The target is a CpcD-like domain-containing protein from Nostocales.

Target sequence: MTYLQALAEFFAWTFPWWGVCHLSFEPSSRTIYIHCQTPGRREAILKNATAIANLDIGVDRFIIIQPGYSDITIPHISRNTSF

Starting antibody Fv, numbered sequentially along each chain: VH: QVQLQQSGPGLVKPSGTLSLTCAVSGASISSIGNLSWVRQSPGRGLEWIGGISSNGNTEYSPSLKSRVTMSVDQPKNQFSLHLTSVTAADTAVYYCARRDYPSEYWGQGTLVTVSS VL: DIQLTQSPSSLSVSVGDRVTITCRASQAIDKYLAWYQQKPGKAPKLLLYAASRLGSGVPSRFSGSGSGTDFTLTISSLQPEDFATYYCQHYSSLMFFGGGTKVEIK

Computed backbone of the complex, before any changes:
């Protein structure tokens, strides 16, 4: 199971109200894109923005994408300082 | 090991409020996860009532949304269900549950009877 | 709401039988479907999640398959402790349970 598959399964299990989401990762920007597949669900994802921002999984941000709507950027909140 | 222990009255009068509490041991309710209530009756089977995320945000079943609230008491490591304006149709066994990916833990169940 | 239809509603079977239970979703739910076992007077117990992944401590005789709308739970060789009611549940748009399948002794 790939890292991205595991993250998608974690989101679906933990936040069932999001509907089906597809994830993609852009390594150069260290960004995970959350592609909202179910209409009207980006607001439900946004309600969990703090939980998403606190995930310490090696990315700098999450971006919520739904066609026809502007993107939402959720920057990572680091719990540790740089070494 | 995570354990969920339910408490609350098993008899509620029509038009009253059903109130249940779930005490969590073996894990902090402030850790990332999903806290929920589910009920079961012979006529409707298993029905999700609602969930509350670790940061306190709630989502409720559309059919119950107008009558349900859920809350977290972090100092007591507990979460609660309140269902108002109950009728006989709300008679069911009520369960609390906690999702910690990939696991799920359930309370023992509480039969709540709505009777005049 | 995405509805789940389980079939059959009940089965009469013998120890050692291969048991197959199906669950059909009214809309595509990817693989975000769980299976539960419930015995009388007890809370449901998680058997499978993500359509095919075994829950903790679940025997390998339980297996699951499917993606999209059609899902199957299989018990390869039924044991005496497997007589119970089985429920599917999706978690892709809120949460919704199937109507259950009672597996009882023949």
């Amino acid at each position: 199971m790939t890292y991205l598959q595991a993250l998608a399964e974690f989101f679906a299990w933990t936040f069932p109200w999001w509907g089906v989401c597809h994830l993609s990762f852009e390594p150069s920007s260290r960004t995970i894109y959350i592609h909202c597949q179910t209409p009207g669900r980006r607001e439900a994802i946004l309600k969990n923005a703090t939980a998403i921002a606190n995930l310490d999984i090696g990315v700098d941000r999450f971006i919520i994408i739904q066609p026809g709507y502007s993107d939402i950027t959720i920057p990572h909140i680091s719990r540790n300082t740089s070494f | 090991q995570v354990q969920l222990q339910q408490s609350g009255p098993g008899l509620v009068k029509p038009s009253g409020t059903l109130s249940l509490t779930c005490a969590v041991s073996g894990a902090s309710i402030s850790s990332i996860g999903n806290l929920s209530w589910v009920r079961q009756s012979p006529g409707r089977g298993l029905e999700w009532i609602g969930g509350i995320s670790s940061n306190g945000n709630t989502e409720y079943s559309p059919s119950l949304k107008s009558r349900v609230t859920m809350s977290v008491d972090q100092p007591k490591n507990q979460f609660s269900l309140h269902l108002t304006s109950v009728t006989a149709a709300d008679t069911a066994v009520y369960y609390c549950a906690r999702r910690d990916y990939p696991s799920e833990y359930w309370g023992q169940g509480t039969l709540v009877t709505v009777s005049s | 709401d995405i509805q789940l239809t389980q079939s059959p509603s009940s089965l009469s079977v013998s120890v050692g039988d291969r048991v197959t239970i199906t669950c059909r979703a009214s809309q595509a739910i990817d693989k975000y479907l769980a299976w539960y076992q419930q015995k009388p007077g007890k809370a449901p117990k998680l058997l499978l999640y993500a359509a095919s992944r075994l829950g903790s401590g679940v025997p390998s005789r339980f297996s699951g398959s499917g993606s999209g709308t059609d899902f199957t739970l299989t018990i390869s060789s039924l044991q005496p402790e497997d007589f119970a009611t089985y429920y599917c549940q999706h978690y892709s748009s809120l949460m919704f349970f199937g109507g259950g399948t009672k597996v009882e002794i023949k």

All the structures and binding effects described here come from computational prediction, not from laboratory tests.

The heavy S103I variant is predicted to bind the target far less tightly than the starting design. In CDR-H3, S103 hydrogen-bonds to target W13 through its backbone. Isoleucine has the same backbone atoms, but its branched bulk may crowd the loop. The variant has no reliable modelled pose, so that remains a guess.

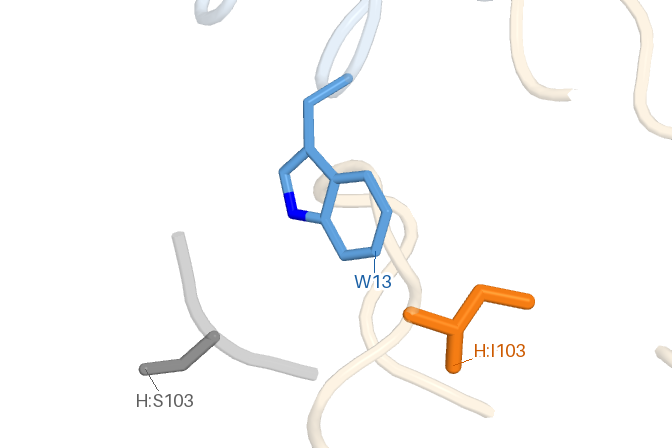
Heavy S103I beside target W13, with the variant overlaid on the earlier pose, the old side chain gray, the new one orange and the target blue. Only one of the repeated predictions is pictured each time, with dashes for its possible hydrogen bonds; the text follows the consensus of the predictions, so the two can differ.

For binding to the target, heavy I32P/light Y91M is predicted to be highly detrimental. Heavy I32 in CDR-H1 rests against target F10, and light Y91 in CDR-L3 lies against target A12 and W13. Proline restricts the backbone and methionine replaces a flat ring with a flexible chain. No dependable pose emerges, and either substitution could be responsible.

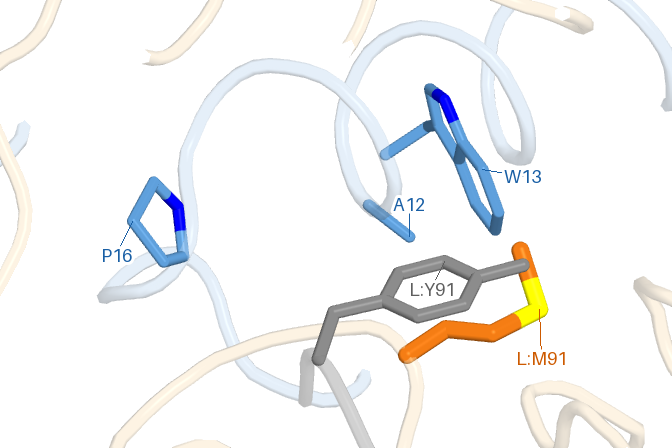
Light Y91M with target A12, W13 and P16.

With heavy Y101N, predicted binding suffers. This CDR-H3 tyrosine hydrogen-bonds to target E9 and packs against E9, F10 and W13. Asparagine keeps the F10 and W13 contacts but loses E9, probably because it is too short. The heavy S103 bond to target W13 also goes, and a new salt bridge from heavy E59 to target R41 does not make up the difference.

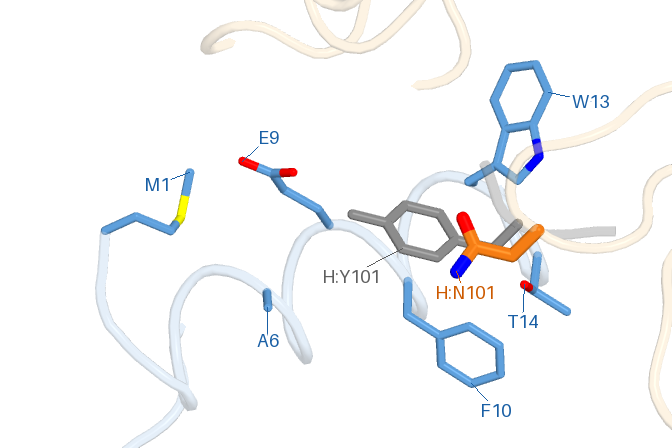
Heavy Y101N with target E9, F10, W13 and nearby residues.

Heavy P102V is predicted to disfavor complex formation, and strongly. Both proline and valine only graze target W13, but neighboring heavy Y101 loses its hold on target E9 and gains a backbone bond to W13. The proline's job may be to shape CDR-H3 so that the tyrosine points the right way.

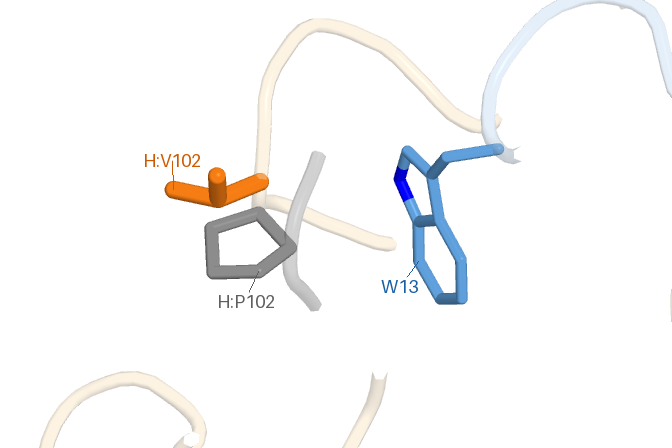
Heavy P102V next to target W13.

The heavy G33K/light Y91S variant is expected to bind far less avidly than the running best, still the starting design. Heavy G33 in CDR-H1 just brushes target T14, where a lysine may not fit. Serine at light 91 removes the ring that covers target A12 and W13. The model finds no convincing pose, and the two effects cannot be separated.

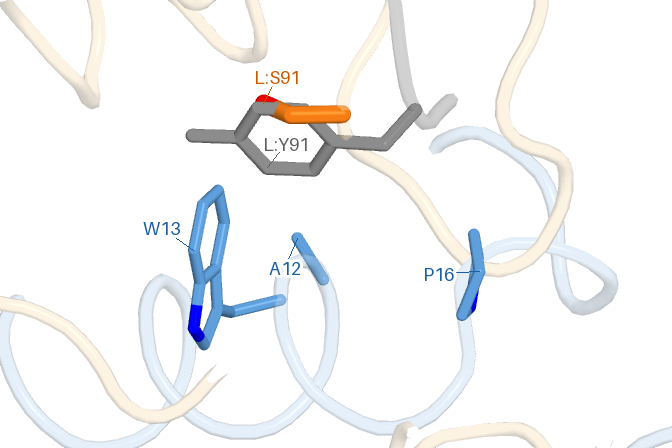
Light Y91S overlaid on the earlier pose, with target A12, W13 and P16.

The heavy D100S/light L94G variant is predicted to bind more tightly than the running best, and takes its place. Heavy 100 in CDR-H3 hardly meets target W13 before or after. Light 94 in CDR-L3 gives up its packing on target W17 but keeps its backbone bond to P16.

New backbone-mediated hydrogen bonds join heavy N34 to target W13, heavy T58 to target K47 and light S93 to target P16, while heavy S53 loses its bond to target N48. Smaller side chains may let the loops settle closer, though neither substitution can claim the credit alone.

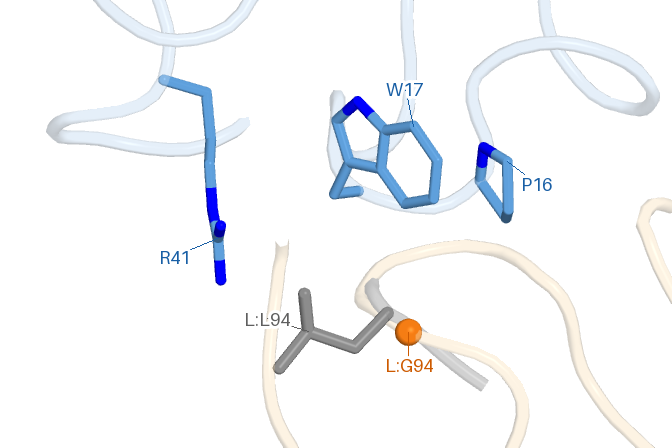
Light L94G with target P16, W17 and R41.

For binding, heavy Y101S/light R53P is expected to be very detrimental. Serine at heavy 101 retains only target F10. Light R53 in CDR-L2 packs on target M1 and E9 and forms a salt bridge with E9, whereas proline makes no lasting contact. Both substitutions take a partner from the same glutamate, which plausibly explains the drop.

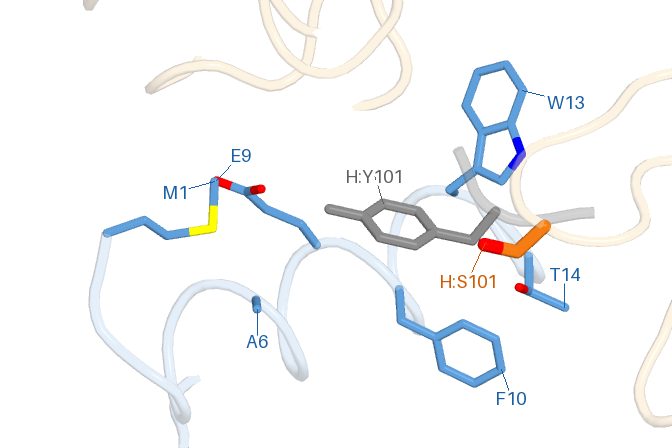
Heavy Y101S with target E9, F10, W13 and their neighbors.

With heavy P102I/light A28P, modelled binding suffers badly. Light 28 in CDR-L1 loses a marginal touch on target V20. Isoleucine at heavy 102 still only skims target W13, but heavy Y101 again trades its hydrogen bond to target E9 for a backbone bond to W13. The echo of P102V suggests a structural role for the proline, although the light substitution may contribute.

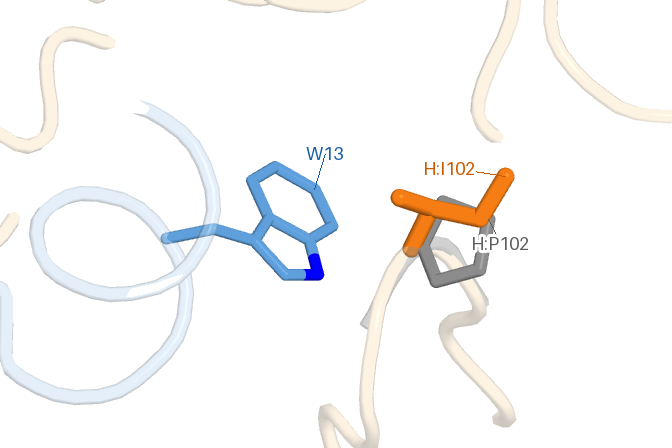
Heavy P102I next to target W13.

Light S93T is predicted to favor complex formation, and it joins the running best. The serine's backbone bond to target P16 disappears, and threonine sits in loose contact with target P16, W17, G19, T38 and R41. The gains come elsewhere: light Y91 now packs on target P16, and light A50 on target E9. The branched side chain may subtly reposition CDR-L3.

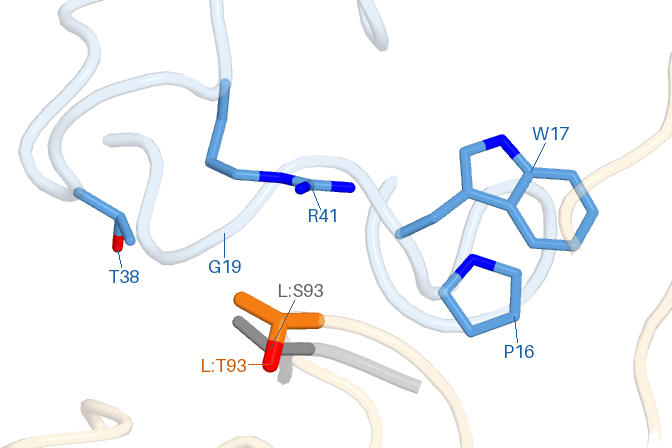
Light S93T among target P16, W17, G19, T38 and R41.

The heavy N55D variant is predicted to bind more avidly than the running best, and is carried forward. This CDR-H2 asparagine has no stable target contact, but aspartate hydrogen-bonds to target N48 and packs on A51. Nearby, heavy S53 regains its bond to target N48 and packs against F15 and W17, although heavy N34 lets go of W17. A carboxylate is a good acceptor for the asparagine amide, and its charge may also suit the neighboring target K47.

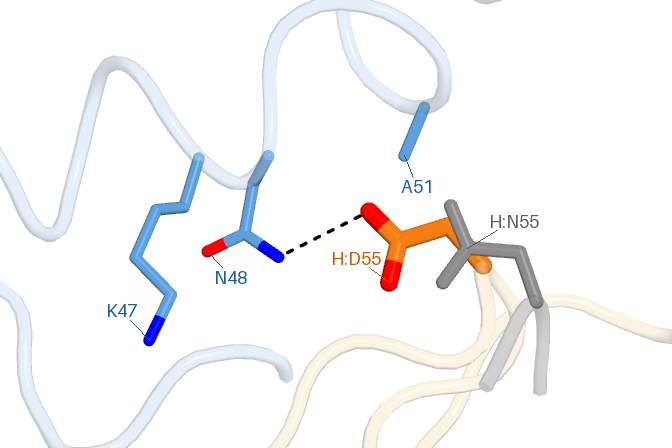
Heavy N55D with target K47, N48 and A51.

The heavy Y101P/light R53T variant is predicted to bind much less tightly than the running best. Proline at heavy 101 still touches target F10 and W13 but not E9, and threonine at light 53 loses target M1 and the E9 salt bridge. Heavy D55 also comes away from target N48 and A51. Once again, the shorter side chains appear unable to reach E9.

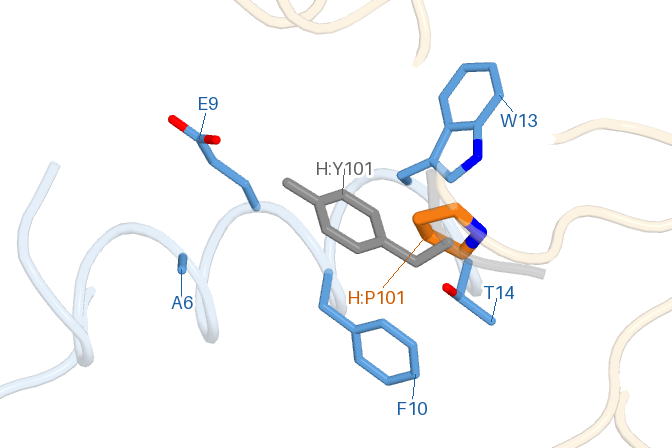
Heavy Y101P with target E9, F10, W13 and adjacent residues.

For binding to the target, light Y49R is predicted to be neutral, so the running best stays. This framework position packs on target W13 with either residue, perhaps because arginine's flat guanidinium group can lie against an indole much as a ring does. Heavy Y101 loses its hydrogen bond to target E9 at no evident cost, suggesting that this bond alone does not explain the tyrosine's value.

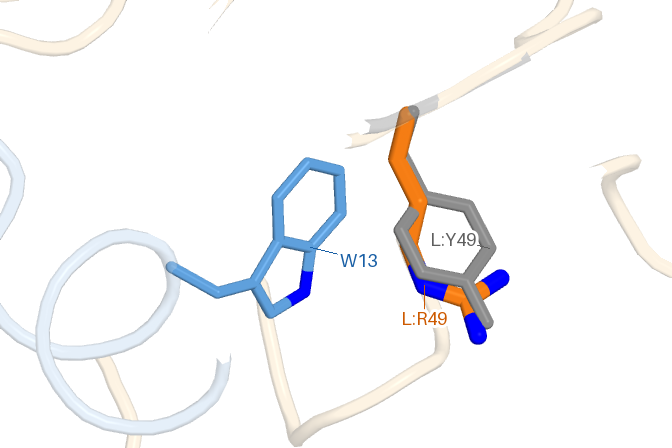
Light Y49R against target W13.

With light Y32F, computed binding is essentially unaffected, and the substitution is not kept. Tyrosine and phenylalanine both pack on target A12 from CDR-L1. The ring seems to do the work, with little help from the hydroxyl.

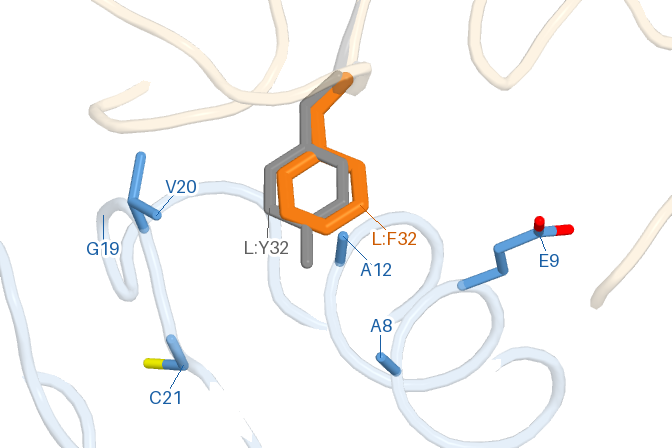
Light Y32F with target A12 and surrounding residues, including E9 and V20.

Heavy I32V/heavy E59W is expected to leave complex formation about unchanged, and the running best stands. Valine keeps target F10 but loses T14. In CDR-H2, tryptophan gives up the glutamate's salt bridges to target R41 and K47, keeps W17 and packs along K47 and N48. Added packing may offset the lost charge pairing, though the valine clouds the comparison.

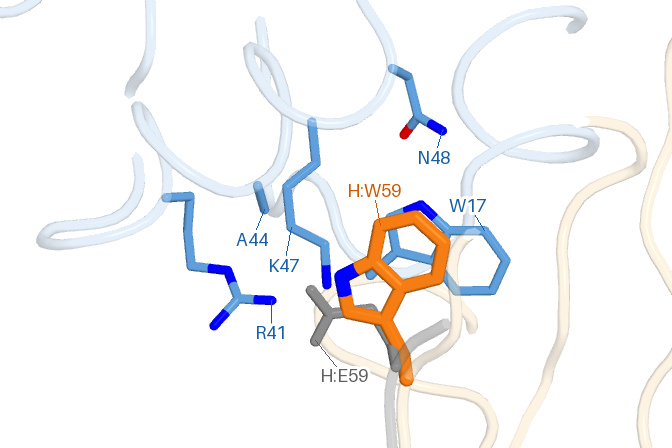
Heavy E59W with target W17, R41, A44, K47 and N48.

The heavy R99L variant is expected to bind far less avidly than the running best. R99 in CDR-H3 packs on target W13 and, in some designs, hydrogen-bonds to its backbone. Leucine is shorter, uncharged and unable to donate that bond. With no trustworthy pose for the variant, it is unclear which loss matters.

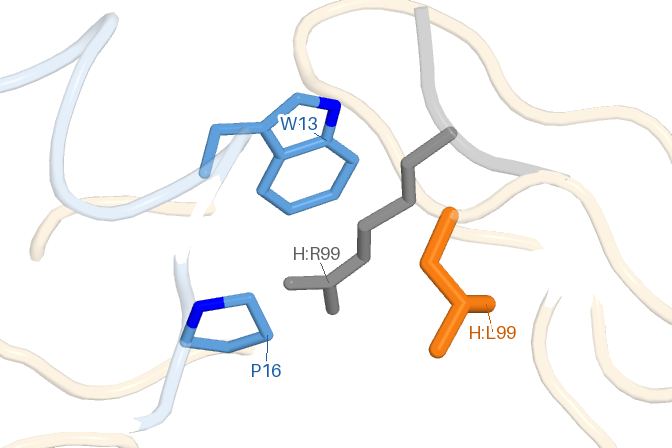
Heavy R99L overlaid on the earlier pose, with target W13 and P16.

The light Y91L variant is predicted to bind much less tightly than the running best. Tyrosine spans target A12, W13 and P16, while leucine reaches only W13. Light G94 also loses its backbone bond to target P16, and light D30 its contact with target V20. Hydrophobicity alone seems insufficient: a broad ring appears to be needed, which fits the earlier methionine and serine variants too.

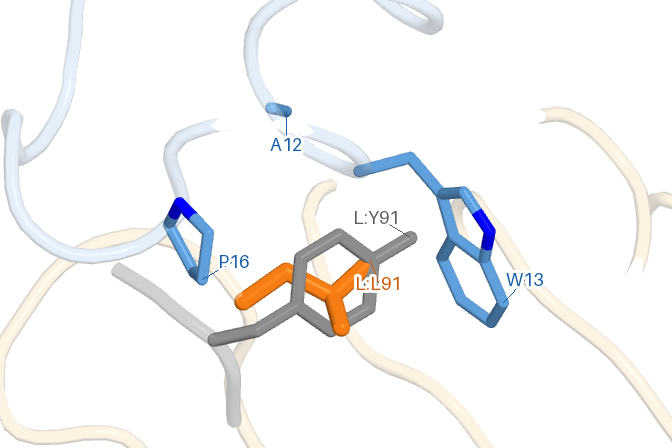
Light Y91L with target A12, W13 and P16.

For binding, heavy N57I/light S92R is predicted to be strongly detrimental. Isoleucine in CDR-H2 packs on target A44 and K47 but cannot make the asparagine's hydrogen bond to the K47 backbone. Arginine in CDR-L3 rests on target V20, and the backbone bond to G19 is gone. Heavy I32 also loses target F10 and T14. The new packing seems a poor exchange for these bonds, though the blame cannot be divided.

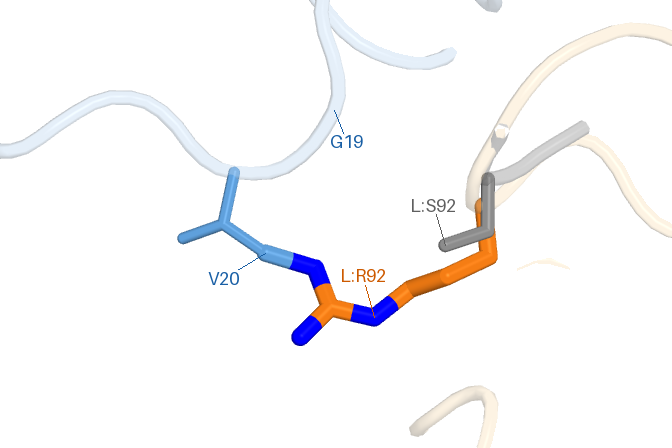
Light S92R with target G19 and V20, the old binder overlaid on the new pose.

The best design overall carries heavy N55D/D100S and light S93T/L94G. It is predicted to bind far better than the start, with a confidently modelled interface.

Final sequence: VH: QVQLQQSGPGLVKPSGTLSLTCAVSGASISSIGNLSWVRQSPGRGLEWIGGISSDGNTEYSPSLKSRVTMSVDQPKNQFSLHLTSVTAADTAVYYCARRSYPSEYWGQGTLVTVSS VL: DIQLTQSPSSLSVSVGDRVTITCRASQAIDKYLAWYQQKPGKAPKLLLYAASRLGSGVPSRFSGSGSGTDFTLTISSLQPEDFATYYCQHYSTGMFFGGGTKVEIK

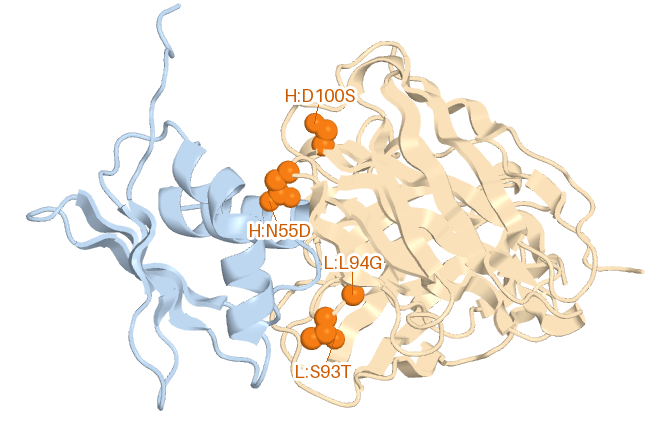
The final complex, with the target pale blue, the binder pale orange and side chains that differ from the start as orange spheres.

The predictions favor a binder that surrounds target W13 and engages target E9 on the same helix. That means tyrosine at heavy 101 and light 91, arginine at heavy 99, proline at heavy 102 and a small residue at heavy 103. The basic light K31 and R53 supply salt bridges to target E9.

Along the target's P16 to G19 loop, the predictions favor backbone hydrogen bonds from CDR-L3, with compact serine, threonine and glycine at light 92 to 94, the glycine adopted together with heavy S100. Near target K47 and N48, they favor polar CDR-H2 side chains, especially aspartate at heavy 55 alongside S53 and N57.

Light 32 tolerates phenylalanine, light 49 arginine, and heavy 32 and 59 the valine and tryptophan pair, all without predicted gain. The changes to avoid are trimming the tyrosines at heavy 101 and light 91, putting branched hydrophobic residues at heavy 99, 102 or 103, and trading backbone-directed hydrogen bonds for bulk.